Mutating a nanobody against a putative HicB protein

The target is a putative bacterial HicB protein, or possibly one domain of it.

Target sequence: MIYKGYEAVIEYDEEDQILVGRVINTKDIIVFDGLSVDEIKQSFHQVIDEYLADCQQFNKTPSQMTSNQLT

Starting nanobody, numbered sequentially along the chain: QVQLVESGGGLVQAGGSLRLSCAASGFAFSNRAMRWYRQAPGKEREWVAAISSDGTITYYADSVKGRFTISRDNAKNTVYLQMNSLKPEDTAVYYCNVLQGYLPYGPEYYWGQGTQVTVSA

Predicted structure:
């Protein structure tokens, strides 16, 4: 799934019965979870917005990598 | 800074009830799913229950289904575990847990200190 140029992969955690997402096109560790598809989509948007707001507040450049940088 | 403080544990006879609380701070509680785990002495920590951020979806481990109820109060930043029909095998330290969204503020998962539940025969 994609939001504001960030790409995330979603996995199901069978042990904990929860969906877990992580952003794949960044050098930072950005993760989120949810109990449903709708919840994890909302969590993705919220965590990206929080990350970007923190970057702006602390005068940091958000880390976003192209697919060439990932391969 | 993420903080989780569990309370409400104690000693109870089998068949009894306890209500655990987890007070949360330092993150957007109403935007996060929350979970309960437990760990008995000499055993691995096991998942017990999960609740969605708005409280509308709940899941339970088979061992507690029908006896335990997870709930939350987003106005008080608190998640609860109502434990009924308690059994000696429910004896453990109970932990609440949240996934933090990003670094640099620490690991992906945050745990409280736990609250001891002891169920006597």
């Amino acid at each position: 799934m994609i939001y504001k140029g960030y790409e995330a992969v979603i996995e199901y955690d069978e042990e904990d019965q929860i969906l877990v997402g992580r952003v794949i096109n960044t050098k930072d560790i950005i993760v989120f979870d949810g109990l449903s598809v709708d919840e994890i989509k909302q969590s993705f948007h919220q965590v990206i917005d929080e990350y970007l707001a923190d970057c702006q507040q602390f005068n940091k450049t958000p880390s976003q990598m192209t697919s060439n940088q990932l391969t | 800074q993420v903080q989780l403080v569990e309370s409400g544990g104690g000693l109870v006879q089998a068949g009894g009830s306890l209500r655990l609380s987890c007070a949360a701070s330092g993150f957007a509680f109403s935007n996060r799913a929350m979970r309960w785990y437990r760990q008995a002495p000499g055993k691995e920590r096991e998942w017990v229950a999960a609740i969605s951020s708005d409280g509308t979806i709940t899941y339970y481990a088979d061992s507690v289904k029908g006896r335990f109820t997870i709930s939350r109060d987003n106005a008080k930043n608190t998640v609860y575990l109502q434990m009924n029909s308690l059994k000696p095998e429910d004896t453990a330290v109970y932990y609440c847990n949240v996934l933090q969204g990003y670094l640099p503020y620490g690991p992906e998962y945050y745990w409280g200190q736990g609250t001891q539940v002891t169920v006597s025969a």

Every structure and every change in binding here comes from prediction, not measurement.

Assume we introduce R35→G in the binder's CDR1 and L99→F in its CDR3. R35 forms salt bridges with target D16 and D33 and rests on I18, while L99 lies against target V31, F32 and D33. Is binding predicted to drop?

Result: Yes, it is predicted to drop sharply, so the starting design stays. The variant has no reliable pose to read contacts from. Removing an arginine that pairs with two acids is a plausible cause, but the mutations cannot be judged separately.

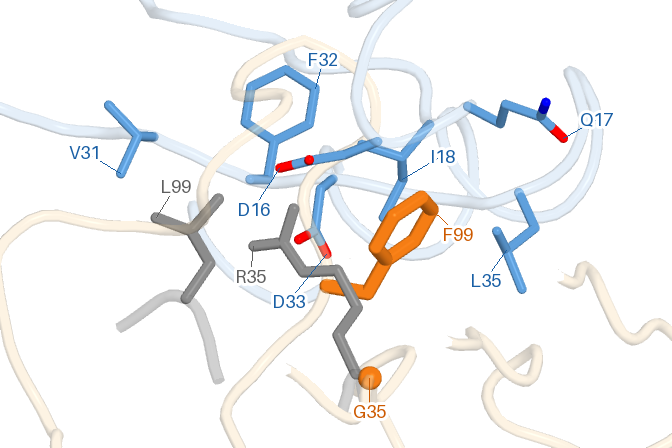
R35→G and L99→F laid onto the earlier pose near target D16, I18, V31 and D33, with old side chains gray, new ones orange and target residues blue. Dashes in these pictures mark polar contacts in a single prediction; the text goes by what most predictions agree on, which may be fewer bonds.

Binder Y59, in CDR2, leans on target Q17 and L35. How does Y59→N compare with the best design so far in predicted affinity?

Result: It comes out ahead, and N59 is carried forward. The asparagine still touches Q17 and adds a hydrogen bond to its backbone, although both it and binder S52 lose contact with target L35. A short, well-placed polar group seems to be worth more here than a ring.

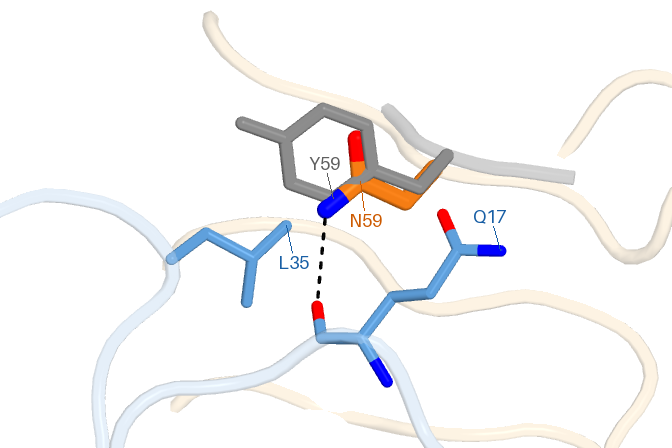
Y59→N beside target Q17 and L35.

Suppose the binder's CDR3 carries G101→R and Y102→R. G101 makes a backbone-to-backbone hydrogen bond with target V31. Y102 sits against target I30, E50, Y51 and D54, hydrogen bonding to the last. Would this be a poorer binder?

Result: Yes, it is predicted to be poorer, and neither mutation is kept. R102 forms a salt bridge with D54, but the tyrosine's packing is gone. R101 touches target I29 and no longer bonds to V31. The new charge pair apparently cannot make up for those losses.

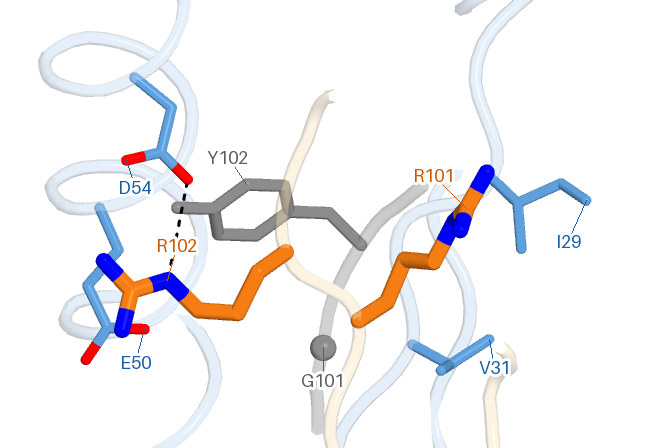
G101→R and Y102→R near target I29, V31, E50 and D54, with the old binder laid onto the new pose.

Assume L99→Y is introduced alone, where the binder's leucine covers target V31, F32 and D33. Is binding predicted to weaken?

Result: No, it is predicted to stay about level, and L99 remains. The tyrosine keeps all three contacts and also reaches target V20, to no clear benefit. Since a ring is tolerated here, R35→G becomes the likelier cause of the first variant's drop.

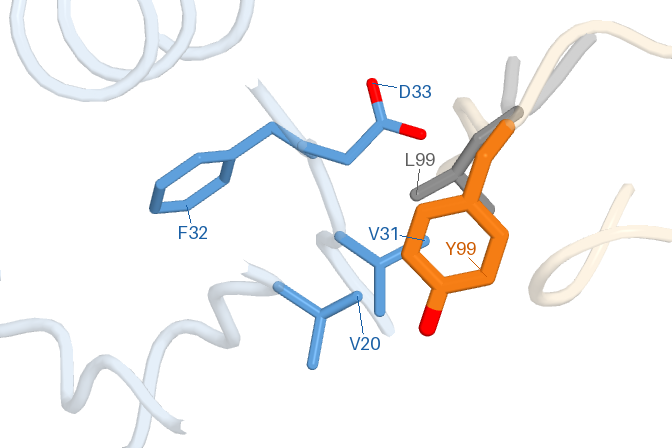
L99→Y against target V20, V31, F32 and D33.

Binder G101 holds target V31 through its backbone, and nearby L103 now only grazes target I29. How does a variant with G101→R and L103→P compare in predicted affinity?

Result: It outperforms the best design so far, and both mutations are kept. R101 preserves the bond to V31 while its side chain reaches the target helix, hydrogen bonding to Q46, lying on V47 and forming a salt bridge with E50. Binder R32 gives up its own bridge to E50. P103 settles against target I29 and V31 and may stiffen the loop. The gain belongs to the pair, but it shows that R101 can fit when Y102 and P103 follow it.

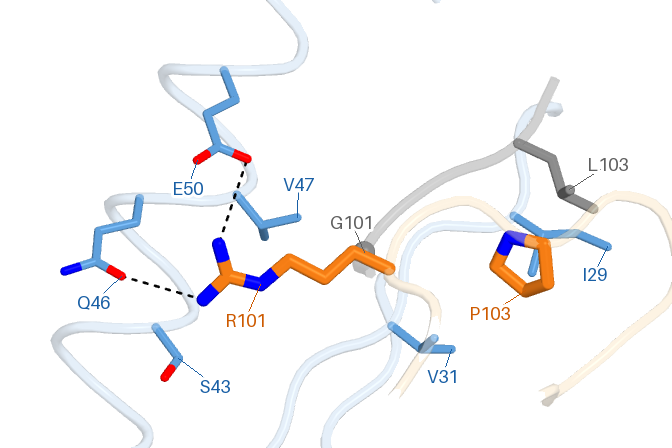
G101→R and L103→P near target I29, V31, Q46, V47 and E50.

Suppose L99→R and Y102→W are present. Binder L99 contacts target V31, F32 and D33. Y102 now packs against target I30, V47 and Y51, with hydrogen bonds to E50 and the backbone of V47 and Y51. Would binding suffer?

Result: Yes, the predicted loss is large, and both mutations are dropped. R99 touches target V20 and D33 but leaves V31 and F32. W102 lies on E50, Y51 and D54 without the tyrosine's hydrogen bonds. Both residues move off hydrophobic partners, so either could be responsible.

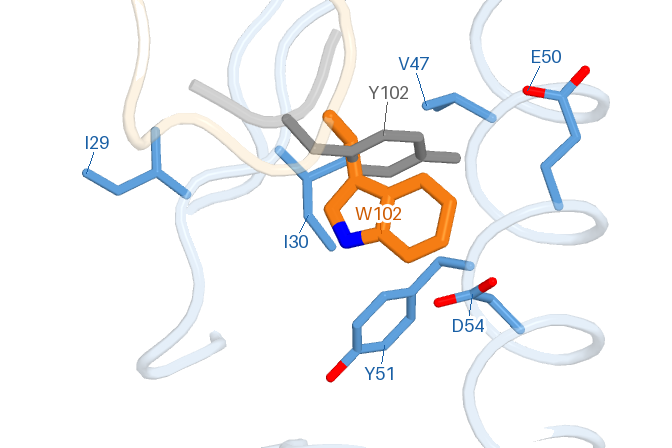
Y102→W near target I30, V47, E50, Y51 and D54.

Assume N59→D is introduced, replacing the binder amide that hydrogen bonds to the backbone of target Q17. Is binding predicted to drop?

Result: Yes, it is predicted to fall steeply, so N59 stays. D59 finds no lasting contact, and binder W47 slips off target D16. Aspartate has nearly the same shape as asparagine but cannot donate a hydrogen bond, and its charge is probably unwelcome near target E15 and D16.

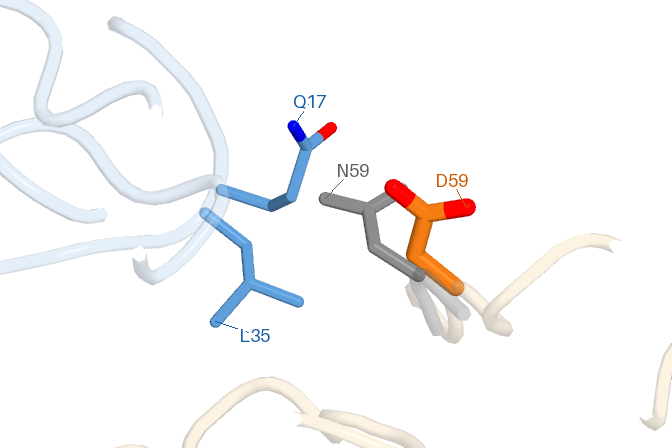
N59→D beside target Q17 and L35.

Binder A33, in CDR1, sits just within reach of target I18, D33, L35 and E39. How does A33→H compare in predicted affinity?

Result: It falls far short, and the mutation is discarded. No dependable pose emerges, so the reason is a guess: the space above the alanine may be too tight for a histidine ring.

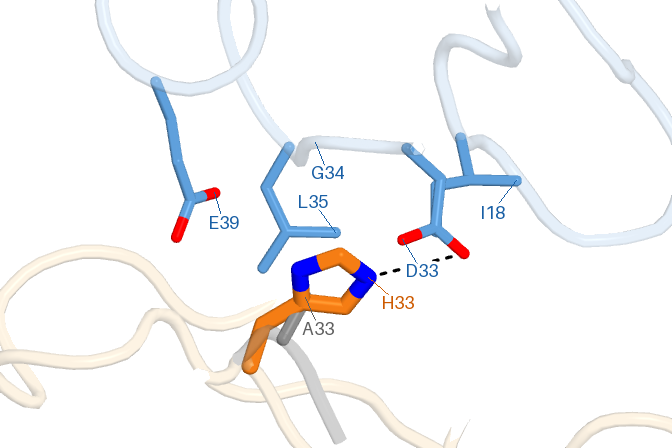
A33→H among target I18, D33, G34, L35 and E39.

Suppose Y102→K is the only mutation, removing the binder ring that packs on target I30, V47 and Y51 and hydrogen bonds to the helix. Would this be a poorer binder?

Result: Yes, a much poorer one in the prediction, so Y102 stays. The lysine makes no stable contact. Binder R101 shifts toward target Y51 and D54, losing its bonds to V31 and E50, and P103 leaves target I29. The tyrosine appears to hold its neighbors in place as well as making contacts of its own.

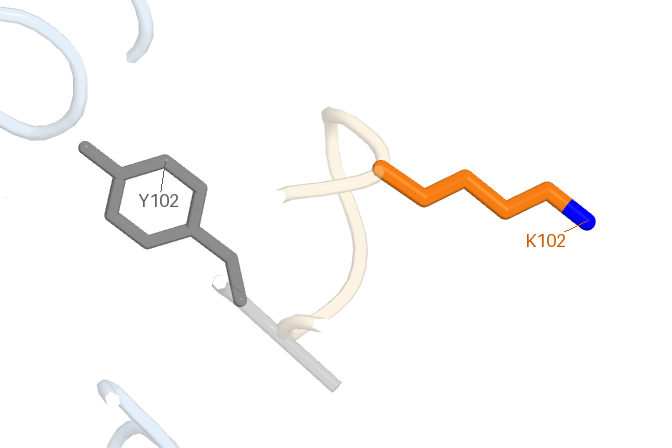
Y102→K, with the old binder laid onto the new pose and no target residue close enough to draw.

Assume N31→T and Y102→R are introduced together. Binder N31, in CDR1, touches target Q46, and Y102 sits between target I30 and the helix. Is binding predicted to weaken?

Result: Yes, it is predicted to weaken greatly, and neither is kept. T31 still touches Q46, but R102 has no consistent partner, and binder R101 loses target V31 and V47. The resemblance to the lysine variant points toward position 102.

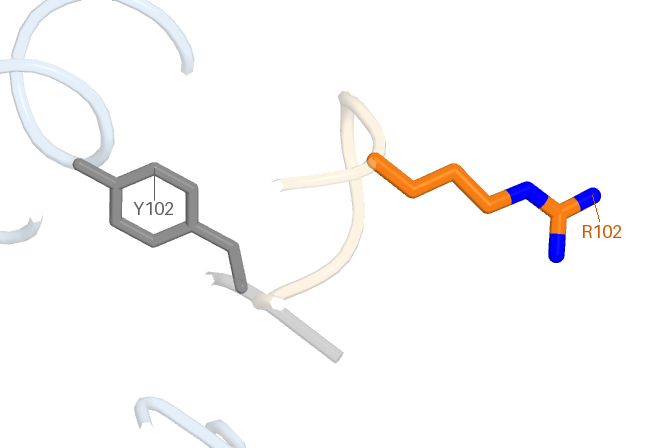
Y102→R, with the old binder laid onto the new pose and no target residue near enough to show.

Binder R101 bonds to the backbone of target V31 and reaches Q46, V47 and E50 with its side chain. How does R101→L compare in predicted affinity?

Result: It falls well below the best design so far, so R101 stays. Leucine retains only the backbone bond, and binder R32 returns to E50 without rescuing the variant. This single mutation suggests that the arginine's reach and polar tip both matter in this loop.

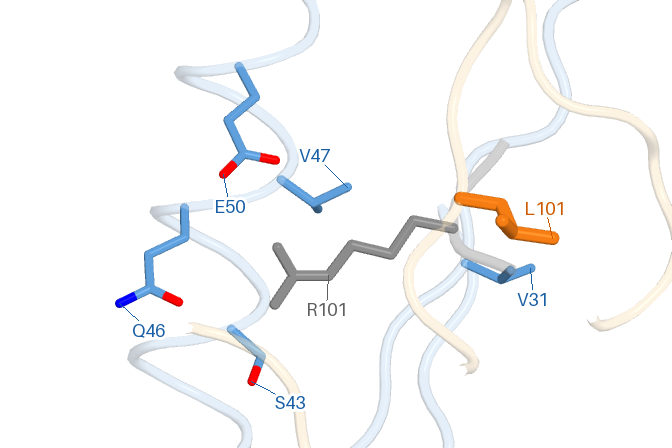
R101→L near target V31, Q46, V47 and E50.

Suppose A33→V and Q100→N are present. Binder A33 only brushes target I18, D33, L35 and E39, and Q100, in CDR3, hardly meets target V31. Would binding suffer?

Result: No, it is predicted to improve, and both mutations are carried forward. V33 packs against target I18, D33, G34 and L35, while N100 remains as marginal as the glutamine was. The contacts favor valine as the explanation, filling a gap that histidine may have overfilled, though neither mutation is tested alone.

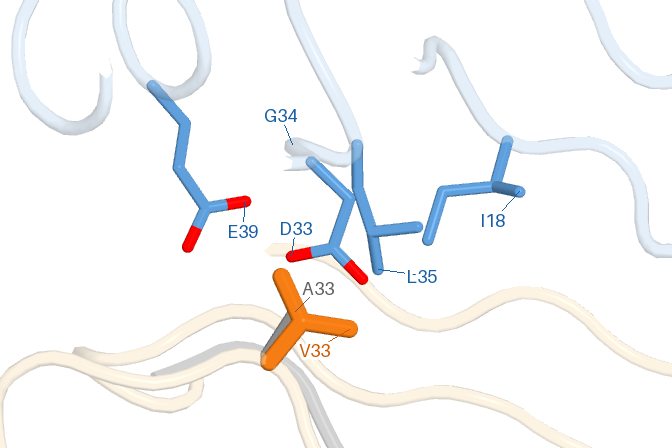
A33→V among target I18, D33, G34, L35 and E39.

Assume we introduce T56→G and Y102→R. Binder T56, in CDR2, has no regular contact with the target. Y102 packs on target I30 and V47 and hydrogen bonds to E50 and the V47 backbone. Is binding predicted to drop?

Result: Yes, a drop is predicted, and both are set aside. G56 makes no contact either. R102 touches target Y51 and pairs with D54, which again seems a poor trade for the tyrosine's fit.

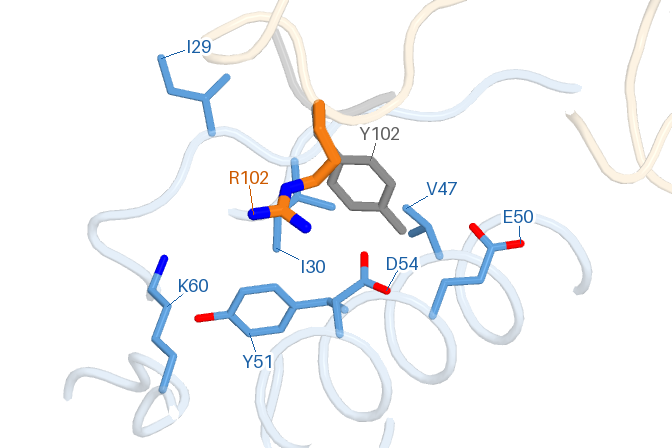
Y102→R near target I30, V47, E50, Y51 and D54.

Binder I57, in CDR2, rests on target L35, and R101 engages target V31, Q46, V47 and E50. How does a variant with I57→L and R101→Y compare in predicted affinity?

Result: It falls far behind, and neither mutation stays. L57 keeps the contact with L35. Y101 loses the V31 bond and the salt bridge, packing instead on target I30, V47, E50 and Y51 and hydrogen bonding to D54. Binder Y102 loses I30 and V47, so the new ring probably displaces its neighbor.

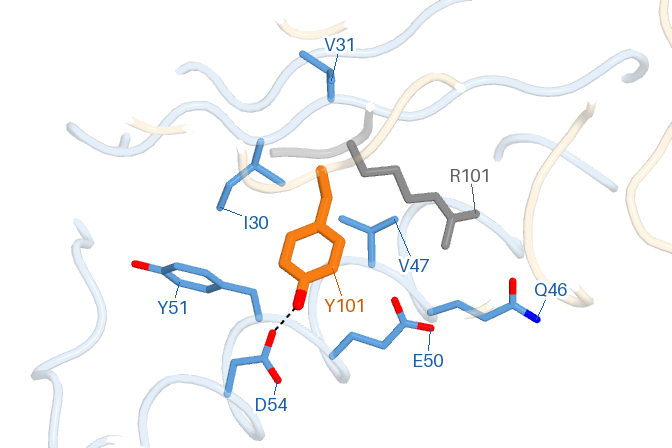
R101→Y near target I30, V31, V47, E50, Y51 and D54.

Suppose S52→N and R101→P are present. Binder S52, in CDR2, touches target L35, while R101 links target V31 to the helix. Would this be a poorer binder?

Result: Yes, it is predicted to be poorer, so both are dropped. N52 keeps L35 and adds target E39. P101, like leucine, preserves only the backbone bond to V31, making the missing contacts with Q46, V47 and E50 the likely cost.

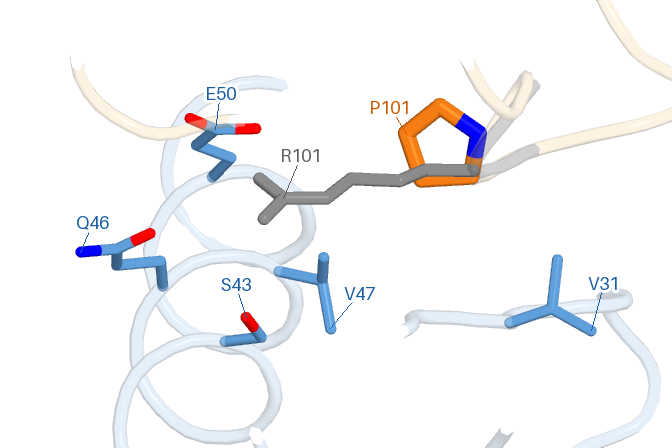
R101→P near target V31, Q46, V47 and E50.

Assume R101→G and Y102→F are introduced, removing the binder's salt bridge from R101 to target E50 and the hydroxyl of the ring that sits on target I30 and V47. Is binding predicted to weaken?

Result: Yes, the predicted drop is large, and the pair is not kept. G101 retains the V31 backbone bond. F102 moves onto target E50, Y51 and D54 with no hydrogen bonds, and binder P103 loses V31. The hydroxyl may help position the ring, but its effect cannot be separated from the loss of arginine.

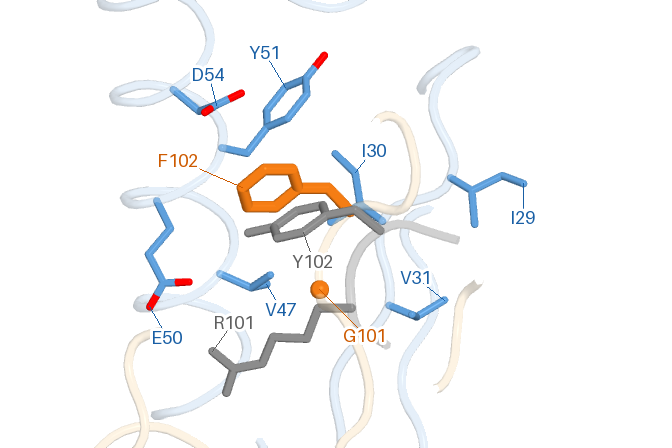
R101→G and Y102→F near target I30, V31, V47, E50, Y51 and D54.

Binder S53, in CDR2, hydrogen bonds to target E39 through both backbone and side chain, and Y102 is lodged against target I30, V47 and E50. How do S53→G and Y102→Q together compare in predicted affinity?

Result: They fall short of the best design so far and are discarded. G53 keeps only the backbone bond, and Q102 merely skims target D54. Binder N31 gains a hydrogen bond to target Q46, evidently too little to offset the losses.

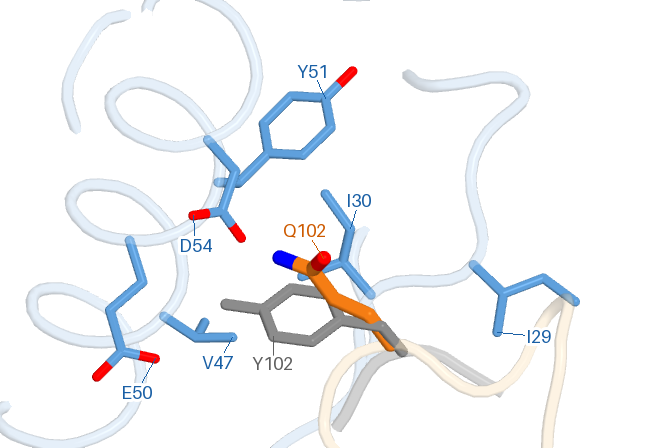
Y102→Q near target I30, V47, E50, Y51 and D54.

Suppose N31→T is present alone, replacing the binder asparagine that touches target Q46. Would binding suffer?

Result: No, it is predicted to be about as good as before, and N31 stays. T31 has only faint contact with Q46, and binder V33 loses target I18. This tolerance supports Y102→R as the main problem when the two were combined earlier.

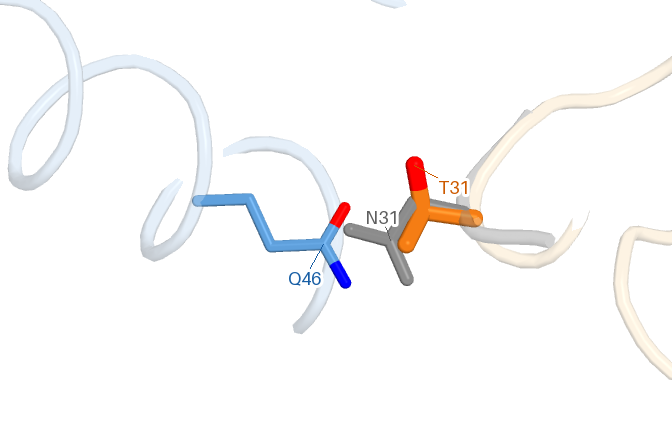
N31→T beside target Q46.

The best design overall carries A33→V, Y59→N, Q100→N, G101→R and L103→P. It is predicted to bind far better than the starting nanobody, with a confidently modelled interface.

Final sequence: QVQLVESGGGLVQAGGSLRLSCAASGFAFSNRVMRWYRQAPGKEREWVAAISSDGTITNYADSVKGRFTISRDNAKNTVYLQMNSLKPEDTAVYYCNVLNRYPPYGPEYYWGQGTQVTVSA

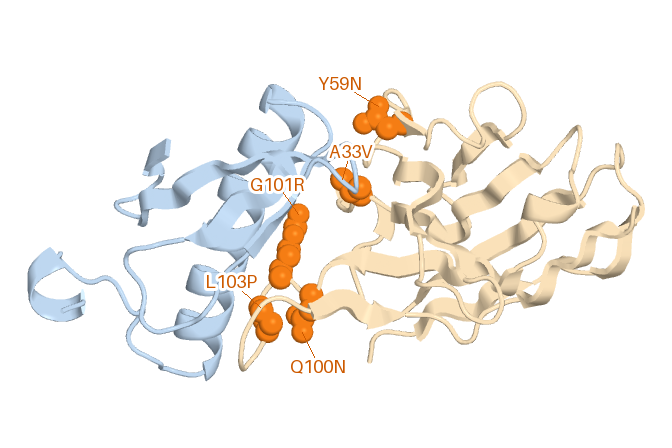
The final complex, with the target pale blue, the binder pale orange and the side chains that differ from the start as orange spheres.

The predictions favor a CDR3 that ties the target's V31 strand to its neighboring helix. That means an arginine at binder 101 to reach target Q46, V47 and E50, a tyrosine at 102 against target I30 and V47, and, alongside them, a proline at 103 over target I29 and V31. Every variant that replaces Y102 or R101 is predicted to bind less well, though most carry a second mutation. Binder 99 accepts leucine or tyrosine over target V31 and F32.

Elsewhere, the models favor keeping binder R35 between target D16 and D33, a small hydrophobic residue such as valine at 33, and a neutral amide at 59 for the backbone of target Q17. Binder Y37 and W47 at target D16, S53 at E39, and A50, S52 and I57 around L35 complete the interface, but none is tested alone. The changes to avoid are a bulky ring at 33, an acid at 59, and a positive charge in place of Y102, however inviting the nearby acids look.